Biochemist: What surface does this 74-residue minibinder cover? Its target is a bacterial helix-turn-helix domain-containing protein.

Target sequence: MQTQRDPDYYDRLIDEKEAASYLCYSVRALQNWRVRGGGPLFIKVSGRSVRYTRRDLQQWIADKRVANTGAALS

Starting binder: SNLPDSRIVEATWEADSEYYYLILYFLDPNPRYESRRVRKVLRKGISEDQLIDIISEEIQERIRERRARAAAQQ

Structural biologist: The site spans target strands and nearby loops and helices, mixing hydrophobic and charged side chains. All structures and outcomes here are predictions, so experiments might tell a different story.

Biochemist: The first round changes binder Gln60 to His. What happens?

Structural biologist: The starting binder cannot be placed reliably, so Gln60 has no assignable contacts. The calculation is indifferent to His. Placement stays uncertain, and the start remains the working design.

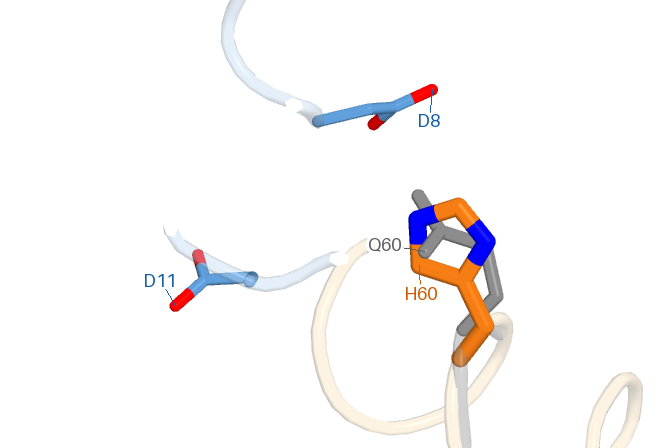
Gln60 to His near target Asp8 and Asp11, with the old side chain gray, the new one orange and target residues blue. The close-ups each come from a single predicted structure, whose polar contacts are dashed; the discussion ignores those that don't recur across predictions.

Biochemist: And Ile52 to Lys?

Structural biologist: Ile52's partners are equally uncertain. This change is favored and carried forward. The binder now adopts a credible pose, but Lys52 makes no consistent target contact, leaving the gain unexplained.

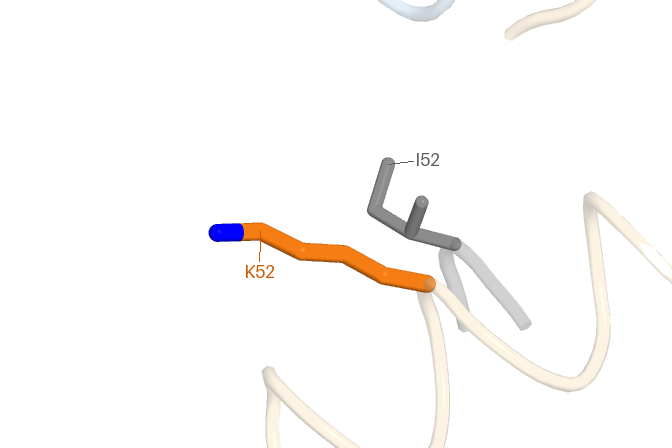
Ile52 to Lys, with no target residue close enough to draw.

Biochemist: What about Ile8 to Glu?

Structural biologist: Ile8, in the binder's first strand, grazes target Ile43. Glu is strongly disfavored. The pose becomes unreliable, perhaps because a charge sits poorly beside that hydrophobic residue.

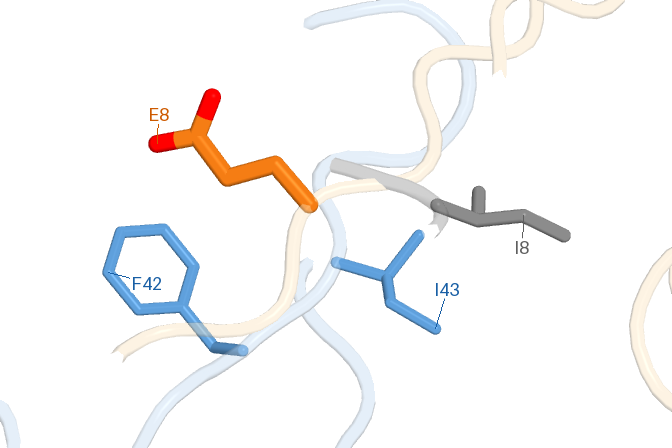
Ile8 to Glu beside target Phe42 and Ile43.

Biochemist: How do Glu10 to Tyr and Arg67 to Lys fare together?

Structural biologist: Glu10, on that strand, rests against target Lys44. Arg67, on the binder's helix, forms salt bridges with target Asp8 and Asp11 and a hydrogen bond to the Pro7 backbone, close to the target's like-charged Arg55. The pair is heavily disfavored, and no dependable pose remains. Lys may not reproduce arginine's network, but either change could be responsible.

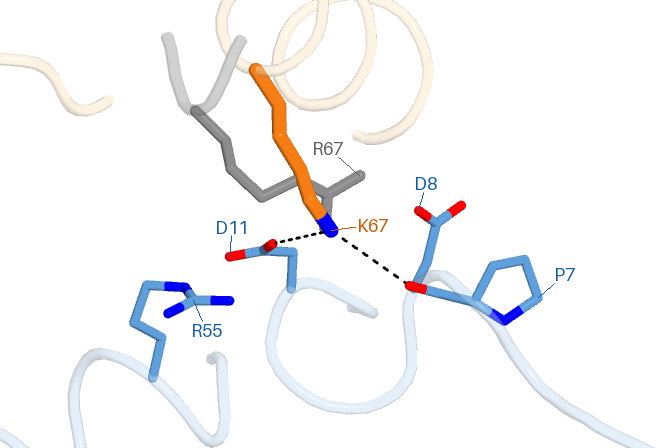
Arg67 to Lys with target Pro7, Asp8, Asp11 and Arg55.

Biochemist: What about Ser56 to Leu, in the helix?

Structural biologist: Ser56 only brushes target Leu13. The calculation strongly favors Leu, which joins the working design. It nestles against target Val45 and Arg51, probably burying surface that serine cannot cover. Binder Ile63 now meets target Leu13, while binder Arg67 packs against target Arg55 and gives up its bonds to Pro7 and Asp8.

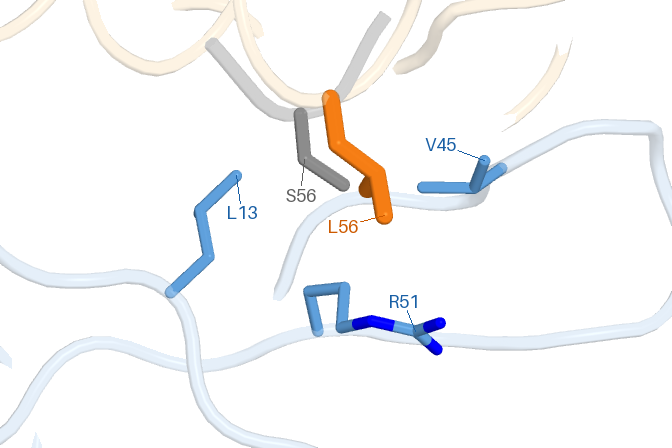
Ser56 to Leu among target Leu13, Val45 and Arg51.

Biochemist: Then Leu56 to Lys, with Arg67 to Thr?

Structural biologist: Leu56 has the packing just described, and Arg67 lies against target Arg55 and pairs with Asp11. This combination is sharply disfavored. The binder has no trustworthy placement, plausibly from losing both hydrophobic packing and a salt bridge.

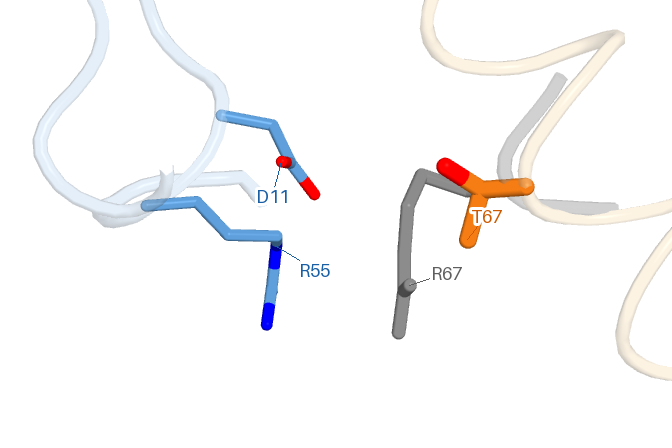
Arg67 to Thr near target Asp11 and Arg55.

Biochemist: What does Glu10 to Ala do?

Structural biologist: Here Glu10 both packs against target Lys44 and forms a salt bridge with it. The calculation has no real preference, so Glu stays. Ala keeps the packing, suggesting that the charge pair adds little.

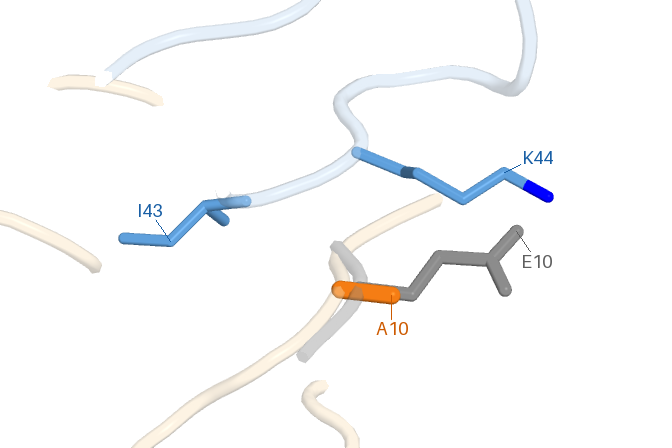
Glu10 to Ala beside target Ile43 and Lys44.

Biochemist: And Ile8 to Val together with Pro31 to Gly?

Structural biologist: Ile8 skims target Ile43, while Pro31, in the binder's third strand, has no lasting target contact. The pair is favored, and both enter the working design. Val8 still skims Ile43 and Gly31 gains no partner, so the contacts explain neither the improvement nor which change supplies it.

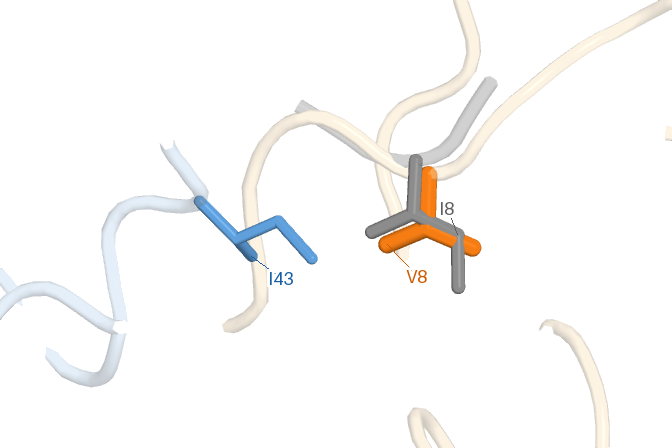
Ile8 to Val next to target Ile43.

Biochemist: How about Gln60 to Trp with Arg67 to His?

Structural biologist: Gln60 hydrogen-bonds to the target backbone at Asp11 and Leu13 and leans on Arg12. Arg67 still meets target Asp11 and Arg55. The changes are disfavored by a wide margin. Trp60 rests on target Asp8 instead, His67 hardly reaches arginine's partners, and binder Arg64 loses its salt bridge to Asp8. The combined loss of polar bonds is the likely cost.

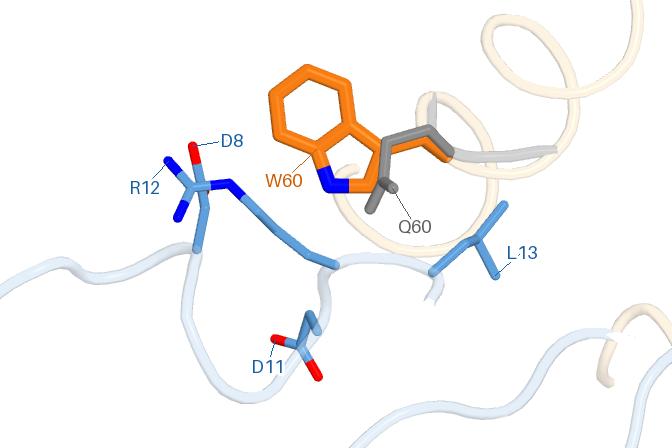
Gln60 to Trp with target Asp8, Asp11, Arg12 and Leu13.

Biochemist: What about Glu10 to Lys?

Structural biologist: Glu10 lies against target Lys44. Reversing its charge is neither favored nor disfavored, and is not kept. Lys packs there too, again suggesting that charge matters little here.

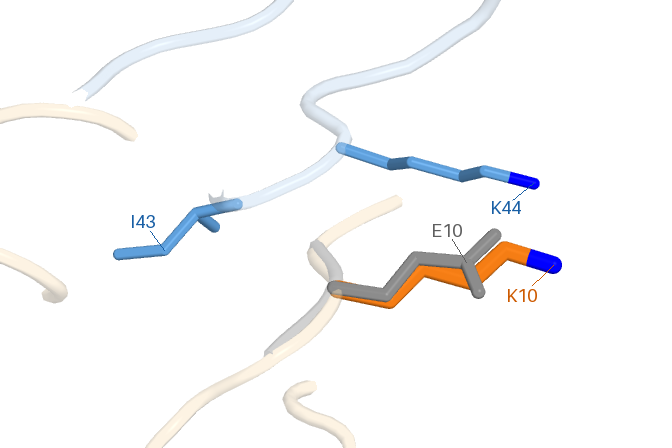
Glu10 to Lys beside target Ile43 and Lys44.

Biochemist: And Ile59 to Met?

Structural biologist: From the helix, Ile59 presses on target Leu13 and Ile43. Met is strongly disfavored, although it keeps both contacts and adds target Val45. Perhaps branched isoleucine fits more snugly than a flexible chain, but the contacts alone don't show why.

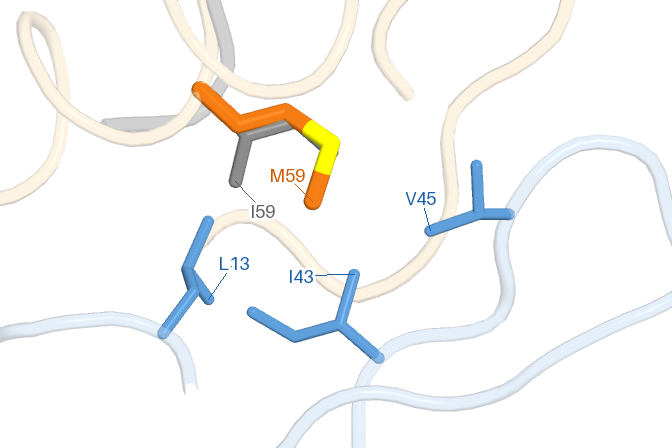
Ile59 to Met among target Leu13, Ile43 and Val45.

Biochemist: What comes of Gln60 to Met plus Ile63 to Arg?

Structural biologist: Gln60 holds the target backbone, and Ile63, a helical turn along, covers target Asp11 and Leu13. The calculation heavily disfavors the pair. Met60 touches target Asp8, Arg12 and Leu13 without hydrogen bonds, while Arg63 hydrogen-bonds to target Thr53 and pairs with Asp56. Binder Leu56 and Arg67 lose their packing against target Arg51 and Arg55, respectively. The new bonds apparently cannot repay those losses.

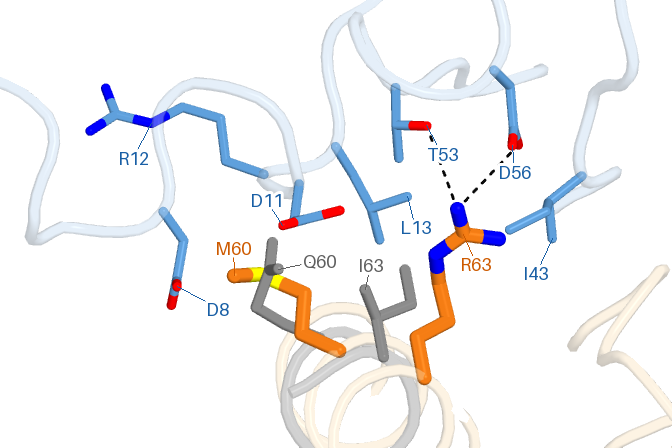
Gln60 to Met and Ile63 to Arg, with target residues including Asp11, Leu13, Thr53 and Asp56.

Biochemist: And Ile63 to Tyr alone?

Structural biologist: Ile63 again starts against target Asp11 and Leu13. Tyr is also sharply disfavored. It keeps both and reaches target Ile43 and Thr53, while binder Arg67 trades packing on target Arg55 for a salt bridge with Asp8. The ring may be too bulky to let the helix sit as before.

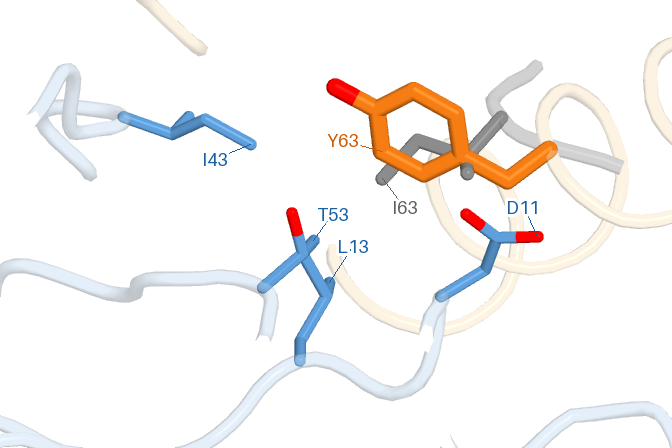
Ile63 to Tyr among target Asp11, Leu13, Ile43 and Thr53.

Biochemist: Back on the first strand, what about Arg7 to Val?

Structural biologist: Arg7 lies along target Leu41 and forms a salt bridge with target Asp56. Val is disfavored. Both contacts disappear, presumably because they need arginine's reach and charge.

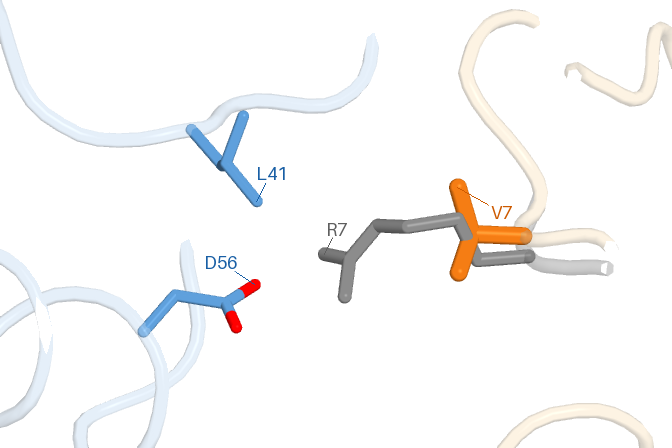
Arg7 to Val near target Leu41 and Asp56.

Biochemist: And Arg7 to Tyr with Val8 to Glu?

Structural biologist: Arg7 has those same partners, and Val8 lightly touches target Ile43. This round is strongly disfavored, leaving no reliable pose. Glu8 did that alone earlier, so Tyr's share is unknown.

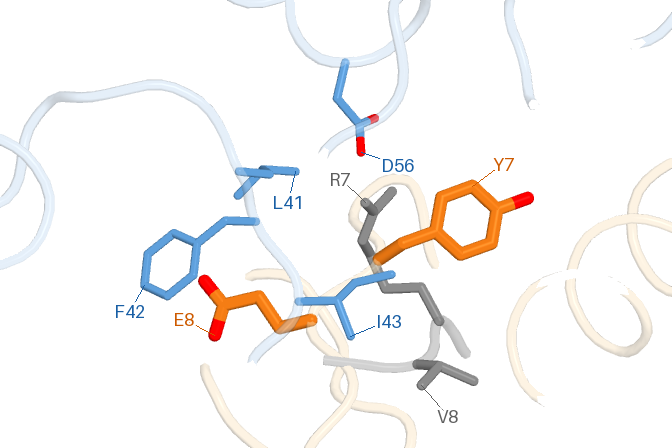
Arg7 to Tyr and Val8 to Glu with target Leu41, Phe42, Ile43 and Asp56.

Biochemist: How does Thr12 to Val fare?

Structural biologist: Farther along the strand, Thr12 just reaches target Ser46. The calculation rates the two about equally, so Thr stays. Val's contact is just as faint, and a new one between binder Ile55 and target Val45 brings no evident benefit.

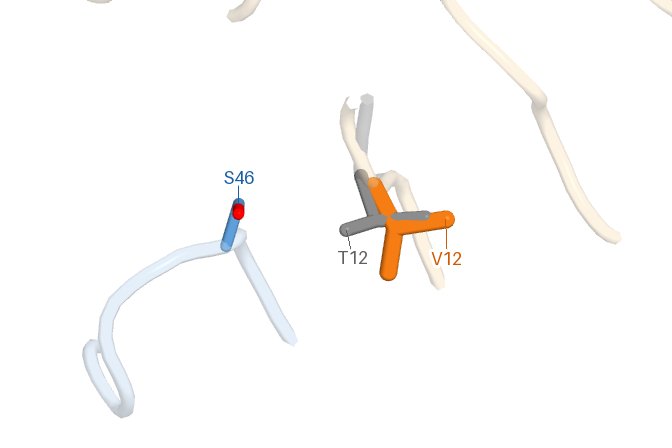
Thr12 to Val beside target Ser46.

Biochemist: What about Leu56 to Tyr?

Structural biologist: Leu56 sits against target Val45 and Arg51. Tyr is disfavored by the calculation. It retains both, hydrogen-bonds to Arg51 and reaches target Leu13, but binder Ile63 loses Leu13, suggesting that the ring crowds it out. Binder Lys52 no longer lies near Arg51, which evidently does not compensate.

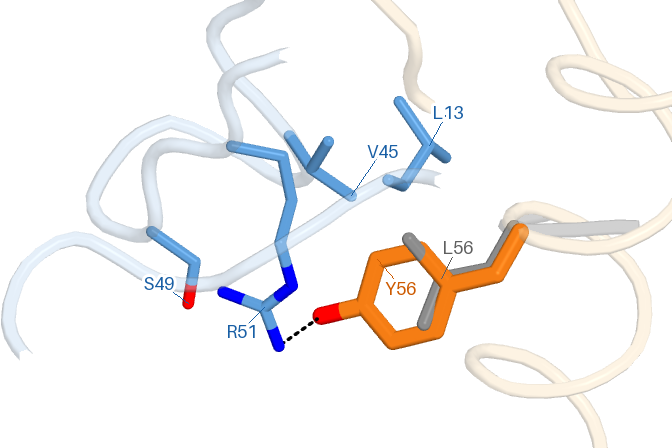
Leu56 to Tyr among target Leu13, Val45, Ser49 and Arg51.

Biochemist: And Leu51 to Val with Lys52 to Ile?

Structural biologist: On the helix, Leu51 has no regular target partner, and Lys52 sits near the like charge of target Arg51. The outcome is essentially level, and neither is kept. Val51 stays out of contact, while Ile52 packs against target Val45. Lysine's earlier advantage may therefore depend on the surrounding sequence.

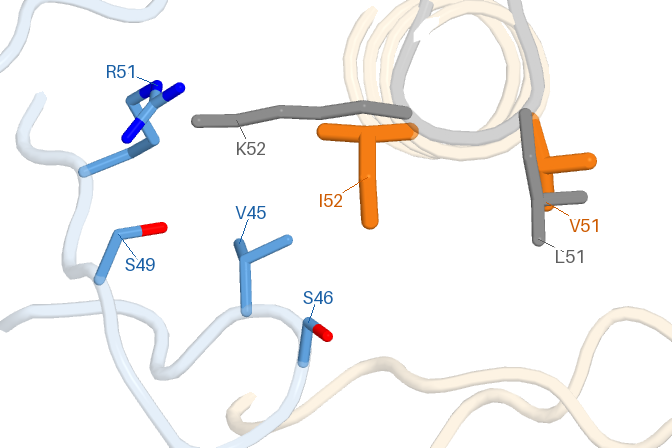
Lys52 to Ile and Leu51 to Val with target Val45, Ser46, Ser49 and Arg51.

Biochemist: What does Ala11 to Trp do?

Structural biologist: Ala11's backbone hydrogen-bonds to the backbone of target Lys44 and Ser46. Trp is heavily disfavored. Those bonds survive, so they don't explain it, though a large ring may be hard to accommodate where the strands pair.

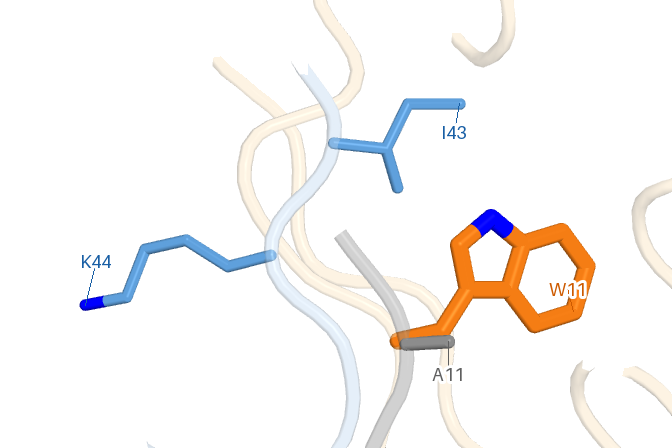
Ala11 to Trp beside target Ile43 and Lys44.

Biochemist: Which design comes out best overall?

Structural biologist: The one carrying Ile8 to Val, Pro31 to Gly, Ile52 to Lys and Ser56 to Leu. It is strongly favored over the start, with a confidently predicted interface.

Final binder: SNLPDSRVVEATWEADSEYYYLILYFLDPNGRYESRRVRKVLRKGISEDQLKDIILEEIQERIRERRARAAAQQ

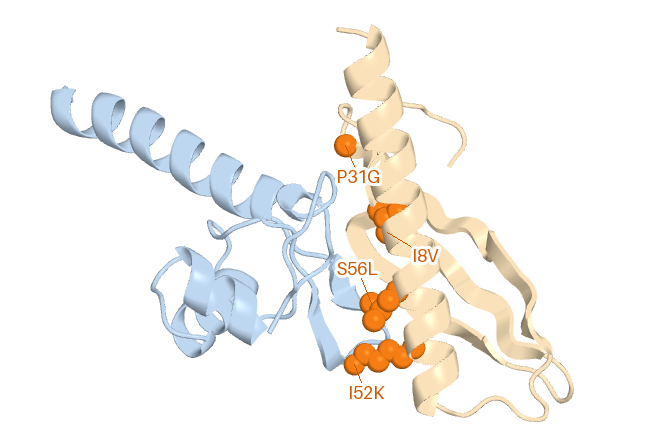
The final complex, with the target pale blue, the binder pale orange and side chains that differ from the start as orange spheres.

Biochemist: So what does this target want from a binder?

Structural biologist: The predictions favor a paired strand and a closely fitted helix. Binder Val9 and Ala11 bond backbone to backbone with target Lys44, and Ala11 also with Ser46. Long, positive Arg7 reaches target Leu41 and Asp56.

On the helix, they favor medium-sized aliphatic residues, Leu56, Ile59 and Ile63, over target Leu13, Ile43 and Val45. Binder Gln60 supplies an amide for the target backbone, while Arg64 and Arg67 pair with target Asp8 and Asp11, though no round isolates the value of those bonds.

Binder position 10 tolerates Ala or Lys, and position 12 accepts Val. The predictions argue against Glu at 8, Val at 7, Met at 59 and large aromatics at 11, 56 or 63, even when a replacement touches more of the target.